# Mutating a minibinder against a Methylomonas DUF4154 protein

The binder covered a surface of the Methylomonas DUF4154 domain-containing protein where helices lie beside an exposed strand edge. Hydrophobic side chains there are bordered by charged and polar ones. All structures and binding effects described here were predicted by computation, and none was measured.

Target sequence, possibly one domain of the protein: MEKLIRYLAVSVCLVTAPIVNAAPQAMEQYTVLAALTLNFARFTQWPEQAFAESGDSLNVCLVGDNVVQQSFESINGKNVGDRAIKIIYADRLRNLTQCHVLFISELAKNLLLQVFIDIKSHPVLTMGEDQDFMDSGGMVSMINKEGKIQLYVNLAAAKAARLNISSNLLRLANIVGEN

Starting minibinder, 71 residues: MKDKNGNLLFTFTVKNPDGSHSILPVVFDGDKPVPSDPSKPDTSFEEKDIVMVKDPDGDPITLEEAKALAQ

Here is the predicted structure of the unmutated complex.
Amino acid sequence: MEKLIRYLAVSVCLVTAPIVNAAPQAMEQYTVLAALTLNFARFTQWPEQAFAESGDSLNVCLVGDNVVQQSFESINGKNVGDRAIKIIYADRLRNLTQCHVLFISELAKNLLLQVFIDIKSHPVLTMGEDQDFMDSGGMVSMINKEGKIQLYVNLAAAKAARLNISSNLLRLANIVGEN
Amino acid sequence: MKDKNGNLLFTFTVKNPDGSHSILPVVFDGDKPVPSDPSKPDTSFEEKDIVMVKDPDGDPITLEEAKALAQ
Repeated sequence: MEKLIRYLAVSVCLVTAPIVNAAPQAMEQYTVLAALTLNFARFTQWPEQAFAESGDSLNVCLVGDNVVQQSFESINGKNVGDRAIKIIYADRLRNLTQCHVLFISELAKNLLLQVFIDIKSHPVLTMGEDQDFMDSGGMVSMINKEGKIQLYVNLAAAKAARLNISSNLLRLANIVGEN
Repeated sequence: MKDKNGNLLFTFTVKNPDGSHSILPVVFDGDKPVPSDPSKPDTSFEEKDIVMVKDPDGDPITLEEAKALAQ
């Protein structure tokens, strides 16, 4: 019984592959990006006063749709040292200086540049998923090229925000903005 | 973390031929680690090129530990 059900389920999935909703694959990809975001949180040091108002939480703010939000719930409450990840939905682009990490999936360039102005001089680790994010002044981009993710880090931008990213993470990344 | 079929989803960091690194989602077919989406042409890798393995919670583990978890 179970073997026949499994065989039929596989056959149905193969027949309906062109019709299969892309949302399950996007959820898997953003779940991987969420796990990598947790890694960056665990391997980055903030100035201690960045936690003065948040206390026991490390705030991960999200700008993204329902797929991004649902996928990042996978890391909500996970530990970073003695603190726990707190997911904050930030699509309204408000109160962003509370963020320790700000993940931006997609945002028009003029709004992205305004976000970077609004958080300037605050130790907010900015994370995105494309090259334009890096070119606009973002600190980290996790670029998915055909199922493989490559990490890009603007080390100078992170240092300017008083963020210290561990060398163990950096040696797996492409360092950009090195002048 | 699980794939669309409910399999435990691991992440492997692999060294590319040009010396750079890539991160890809991996599931196990028995003892064999395979890309989660094998339809992508550049997701193949060799065991000798594996630099880092992480479990579904994102914690570093050995390849042998990953094989054991996947059973």

In the starting model, binder Ile23 made a backbone hydrogen bond with target Ile149 and rested against target Leu36 and Leu151. Binder Thr13 and His21 met target Leu172, while the binder's loops reached target Glu28, Arg42, Lys78 and Glu146.

Each mutant was made from, and compared with, the best design so far, called the parent. All mutations were in the binder, and they were carried forward only where stated.

1. L9Y+H21M replaced loop residue Leu9, which lay against target Glu28, and His21 of strand 2, which lay against target Leu172. The mutant underperformed in silico. It could not be placed reliably on the target, so neither mutation could be singled out as the cause.

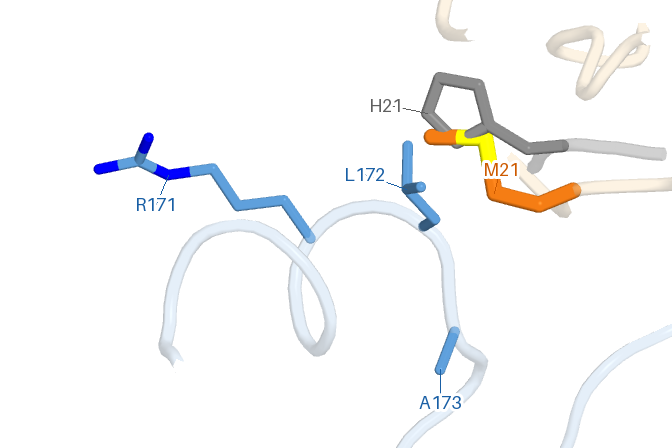
H21M beside target Arg171, Leu172 and Ala173, with the old side chain gray, the new one orange and target residues blue. Only one of the repeated predictions is pictured each time, with dashes for its possible hydrogen bonds; only those that persist from model to model count as bonds in the text.

2. L9K+T11W changed Leu9, next to target Glu28, and Thr11 of strand 1, which grazed target Val32. The pair was predicted to be deleterious, and the binding mode became uncertain. Lysine could in principle pair with glutamate, but losing leucine or fitting a bulky tryptophan against the helix may have cost more.

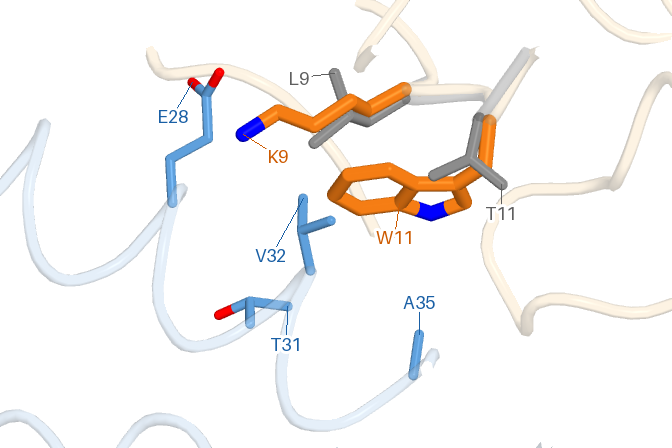
L9K+T11W overlaid on the parent's pose, with target Glu28, Thr31, Val32 and Ala35.

3. S20K+S36N altered Ser20 of strand 2, in slight contact with target Gln150 and Asn174, and loop residue Ser36, hydrogen-bonded to target Glu28. The calculation disfavored this mutant and gave no dependable arrangement of the complex. Disturbing the short serine's hydrogen bond was one possible cause, although the added lysine could also have been responsible.

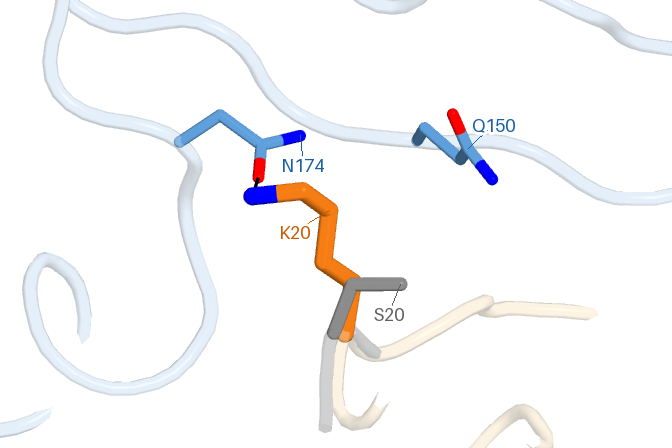
S20K with target Gln150 and Asn174.

4. D3Y+D42N removed two loop carboxylates. Asp3 brushed target Glu28, while Asp42 sat near the like charge of target Glu146 and made a backbone hydrogen bond to target Lys148. The mutant outperformed the starting design in silico and became the parent. Asn42 hydrogen-bonded to Glu146, and Tyr3 made no lasting contact. Binder Lys4 gained a salt bridge to Glu28, binder Met1 gained contacts with target Glu28 and Thr31, and binder Lys40 left Glu146. Removing negative charge near either glutamate may have helped, but the two effects were not separated.

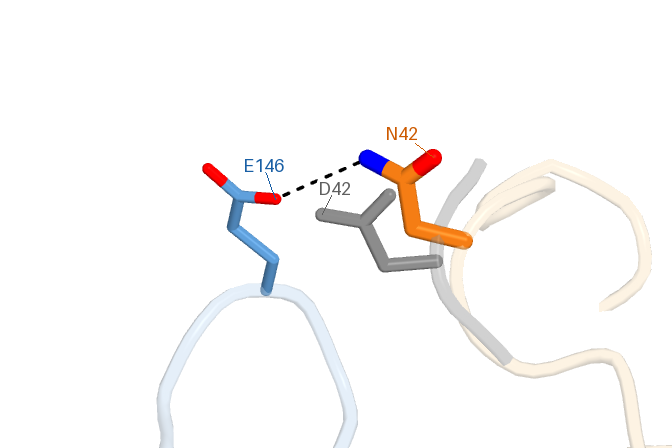
D42N with target Glu146.

5. N42E put an acid in place of the asparagine that hydrogen-bonded to target Glu146. It was predicted to be neutral, and Asn42 stayed. Glu42 leaned against Glu146 despite their like charges and made a backbone hydrogen bond to target Lys148. The position thus tolerated an acid, which cautioned against crediting the previous gain simply to charge removal here.

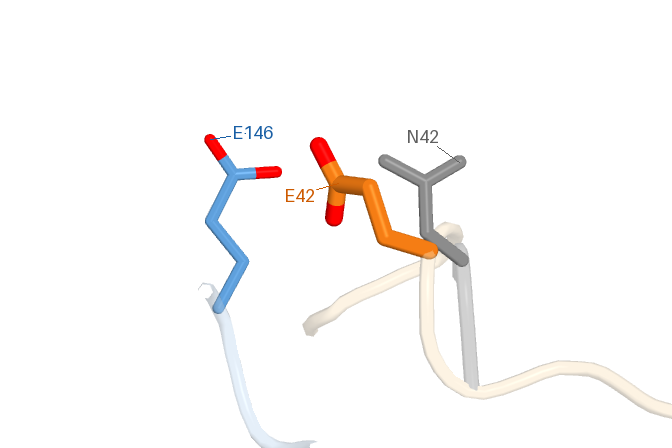
N42E with target Glu146.

6. S22D changed the strand 2 serine that rested against target Lys148. The mutation was computed to be unfavorable, and no reliable contacts emerged. A nearby lysine was evidently not enough to make an acid suitable. Aspartate is a poor strand former and may have unsettled the adjacent pairing of binder Ile23 with target Ile149.

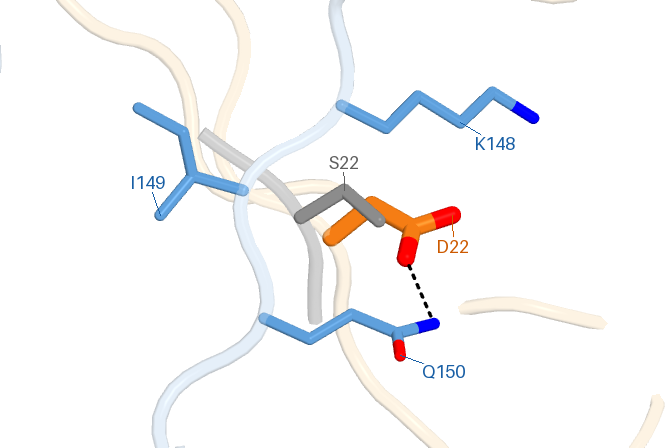
S22D with target Lys148, Ile149 and Gln150.

7. D57T replaced a loop aspartate that, in this parent, only skimmed target Lys78. The change was predicted to be harmless but brought no gain and was not kept. Thr57 lay against Lys78 and hydrogen-bonded to it, while contacts around target Glu28 and Thr31 rearranged. A neutral hydroxyl apparently served as well as a charge here.

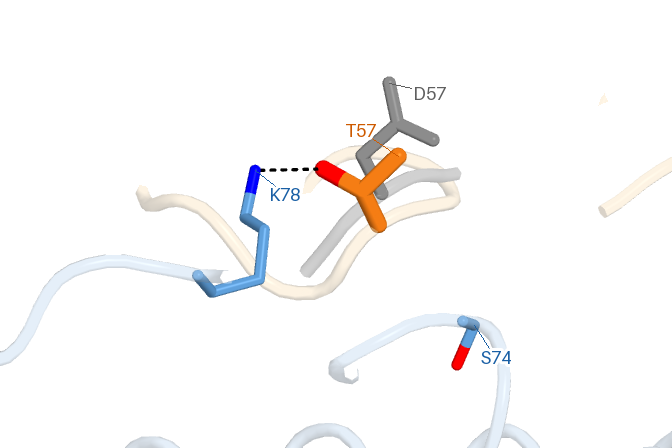
D57T with target Ser74 and Lys78.

8. K4E+S22E reversed the charge of loop residue Lys4, salt-bridged to target Glu28, and replaced Ser22 beside target Lys148. The calculation strongly disfavored the pair, leaving the binder's position unresolved. Glu4 would probably repel Glu28, and the result also fitted the poor showing of aspartate at binder position 22.

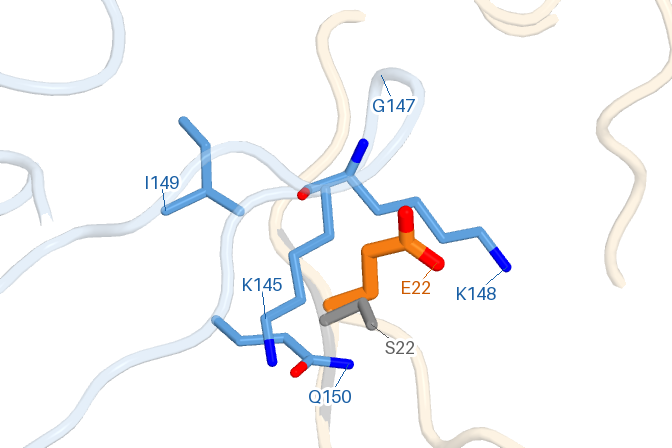
S22E overlaid on the parent's pose, with target Lys145, Gly147, Lys148, Ile149 and Gln150.

9. L9G removed the loop side chain that lay against target Glu28. This was predicted to be highly deleterious, and no trustworthy complex resulted. Leucine probably covered the nonpolar stem of the glutamate and steadied its own loop, whereas glycine offers no side chain and adds flexibility.

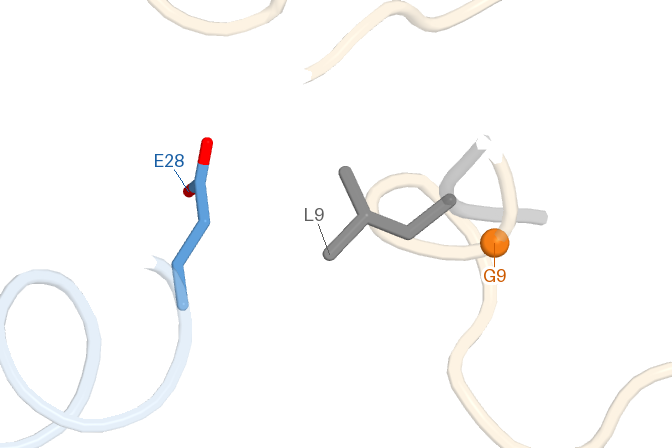
L9G overlaid on the parent's pose, with target Glu28.

10. P25A+S36K changed Pro25 of strand 2, seated against target Glu28 and Val32, and Ser36, hydrogen-bonded to the same glutamate. The mutant underperformed by a wide margin in silico and had no well-defined placement. The fit of these compact residues may have mattered more than any attraction a long lysine could offer Glu28.

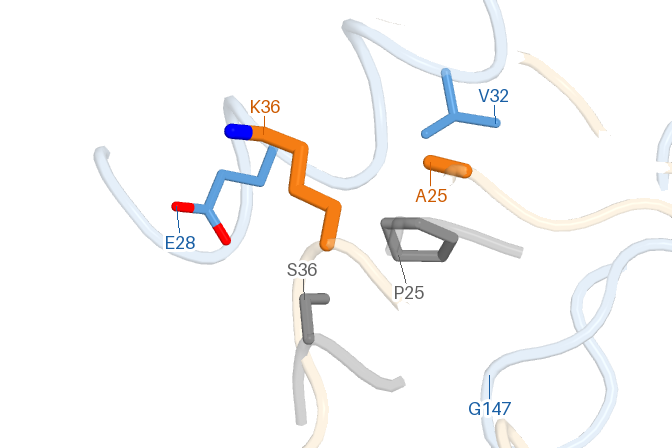
P25A+S36K with target Glu28, Val32 and Gly147.

11. L9H+D59N replaced Leu9, beside target Glu28, and loop residue Asp59, salt-bridged to target Arg42. The combination was computed to be very unfavorable, with an uncertain binding geometry. Asparagine cannot preserve an ion pair, but binder position 9 had already proved sensitive, so the loss could not be assigned to the salt bridge.

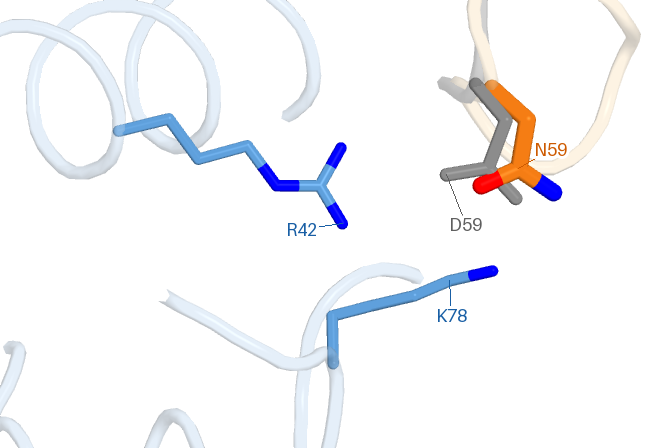
D59N overlaid on the parent's pose, with target Arg42 and Lys78.

12. H21F exchanged the histidine against target Leu172 for a larger, nonpolar ring. It was predicted to be very harmful, and the binder could not be positioned with confidence. Phenylalanine ordinarily suits a leucine neighbor, so histidine's smaller size or polar nitrogens may have mattered here.

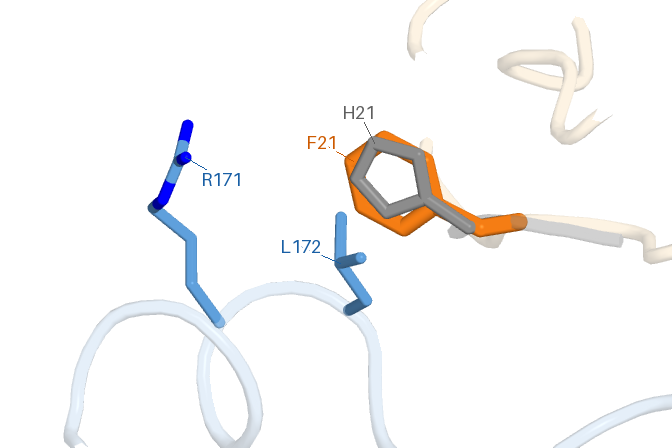
H21F overlaid on the parent's pose, with target Arg171 and Leu172.

13. H21F+P25A combined that exchange beside target Leu172 with removal of the proline touching target Glu28 and Val32. The mutant was strongly disfavored by the calculation and again lacked a reliable placement. Because H21F alone caused a large loss, this revealed little about Pro25.

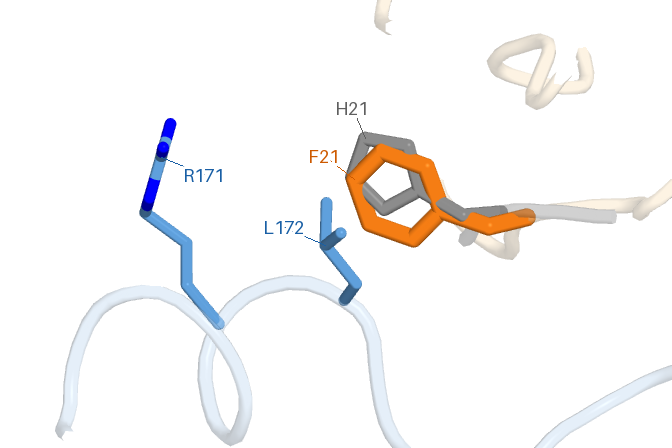
H21F of the double mutant overlaid on the parent's pose, with target Arg171 and Leu172.

14. K54F replaced the strand 4 lysine that hydrogen-bonded to target Asn39. The mutation was predicted to be beneficial and was carried forward. Phe54 lay against Asn39, which gained a hydrogen bond from the backbone of binder Gly58, while binder Met1 lost packing against target Glu28 and Thr31. The ring probably supplied a broader contact surface while the backbone met the asparagine's need for a polar partner.

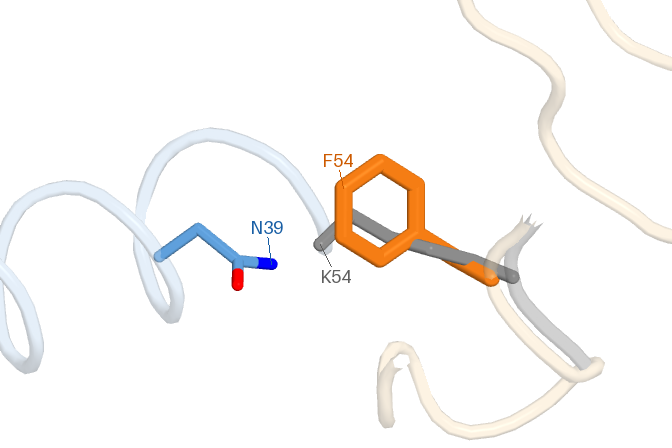
K54F with target Asn39.

15. H21I+D37Q changed His21, which in this parent touched target Leu172 and hydrogen-bonded to the backbone of target Arg171, and loop residue Asp37, at the fringe of target Gln25. In silico, the mutant greatly underperformed. The binder shifted, and Ile21 contacted target Leu36, Ile149 and Leu172, taking over the backbone bond to Ile149 from binder Ile23. Other contacts formed, but binder Lys4 lost its salt bridge and binder Ser22 left target Lys148. The new hydrophobic contacts apparently came at the price of a less suitable strand alignment.

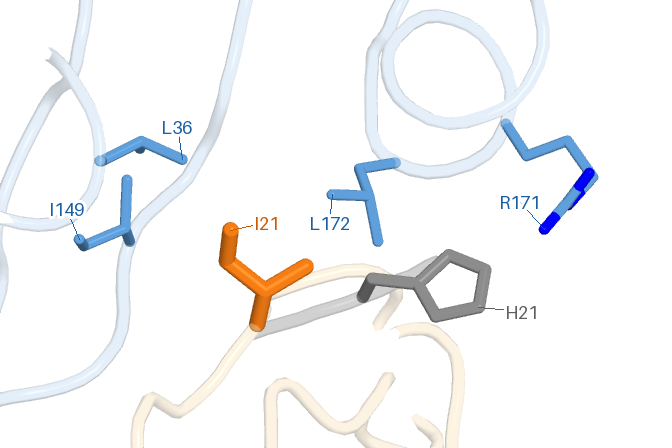
H21I with target Leu36, Ile149, Arg171 and Leu172.

16. T13V+S44A removed the hydroxyls of Thr13, on strand 1 against target Leu172, and Ser44, a loop residue in glancing contact with target Lys148. The calculation strongly favored this mutant, which became the parent. Val13 still touched Leu172, Ala44 had no persistent target contact, and binder Asp57 lost a salt bridge to target Lys78. These contacts did not explain so large a gain. Valine, shaped like threonine but nonpolar, plausibly suited the leucine better, although neither mutation was tested alone.

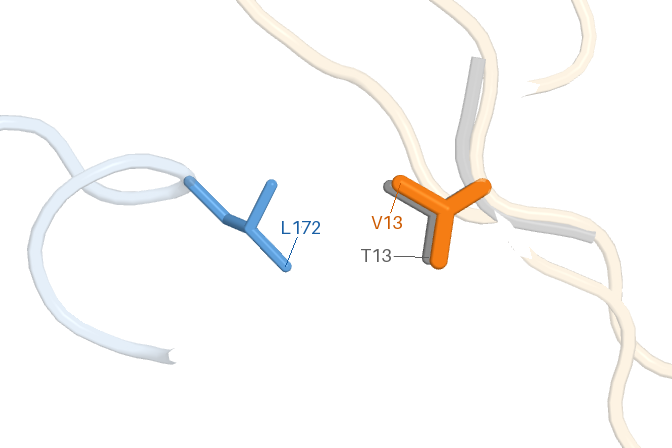
T13V with target Leu172.

17. P25H+F54H substituted histidines for Pro25, against target Glu28 and Val32, and Phe54, against target Asn39. Together they were predicted to be severely deleterious, and the complex was poorly defined. His25 may have crowded the target helix, or His54 may have been a poor substitute for the nonpolar ring.

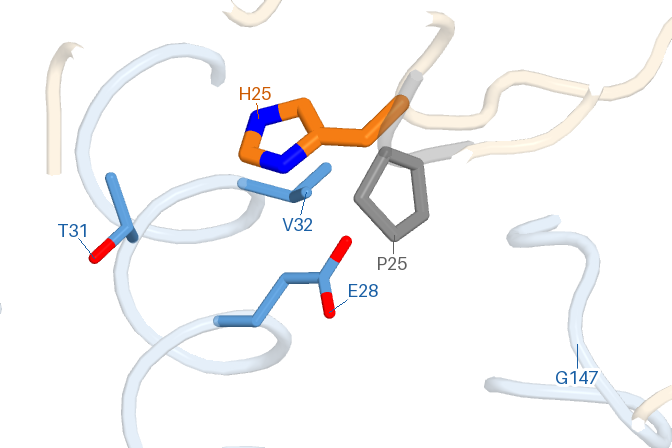
P25H with target Glu28, Thr31, Val32 and Gly147.

18. M1Q+H21F changed the N-terminal Met1, which touched target Met27 and Glu28 and made a backbone hydrogen bond to target Thr31, along with His21 beside target Leu172. The pair was computed to be unfavorable. Gln1 kept the Thr31 bond and added one to the backbone of Glu28 but lacked methionine's packing, while Phe21 still met Leu172. H21F had been harmful alone in an earlier parent, so the effect of M1Q remained unclear.

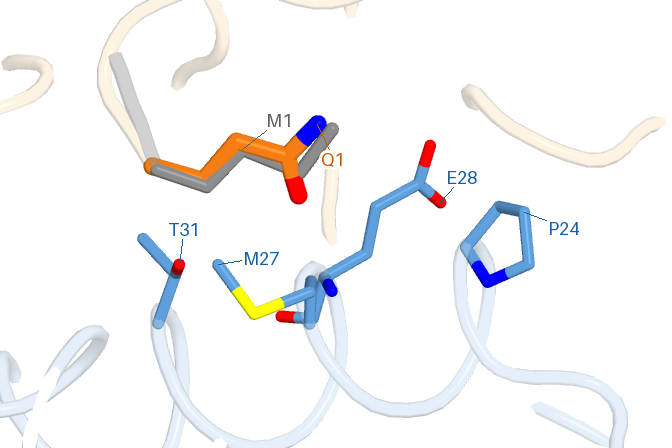
M1Q with target Pro24, Met27, Glu28 and Thr31.

The best design overall was mutant 16, carrying D3Y+T13V+D42N+S44A+K54F. It far outperformed the starting design in silico, and its interface was predicted with confidence.

Final sequence: MKYKNGNLLFTFVVKNPDGSHSILPVVFDGDKPVPSDPSKPNTAFEEKDIVMVFDPDGDPITLEEAKALAQ

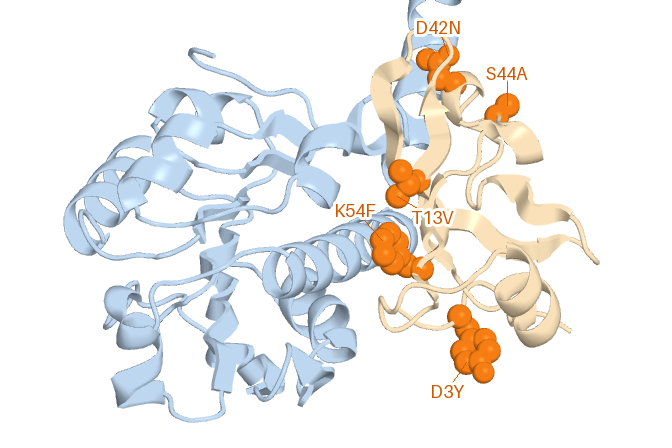
The final complex, with the target pale blue, the binder pale orange and the side chains that differ from the start as orange spheres.

The predictions favored a binder that kept its strand aligned with the target's. Binder Ile23, never mutated, paired with target Ile149 and lay among target Val32, Leu36 and Leu151. Beside target Leu172, the preferred design had histidine at binder position 21 and a small hydrophobic valine at 13, the latter introduced together with Ala44. At target Asn39, phenylalanine at binder position 54 was favored over lysine.

Around target Glu28, the calculations favored keeping the binder's nonpolar Leu9. They also supported positive Lys4, compact Pro25 and hydrogen-bonding Ser36, though only through double mutants, as was true of acidic Asp59 opposite target Arg42. Binder positions 42 and 57 accepted either acidic or neutral polar residues.

The clearest things to avoid in the binder were glycine at position 9, phenylalanine at 21 and an acid at 22. Every mutant that replaced Leu9, His21, Ser22, Pro25 or Ser36 was disfavored, even when the new side chain looked like a good chemical match for its neighbor on the target.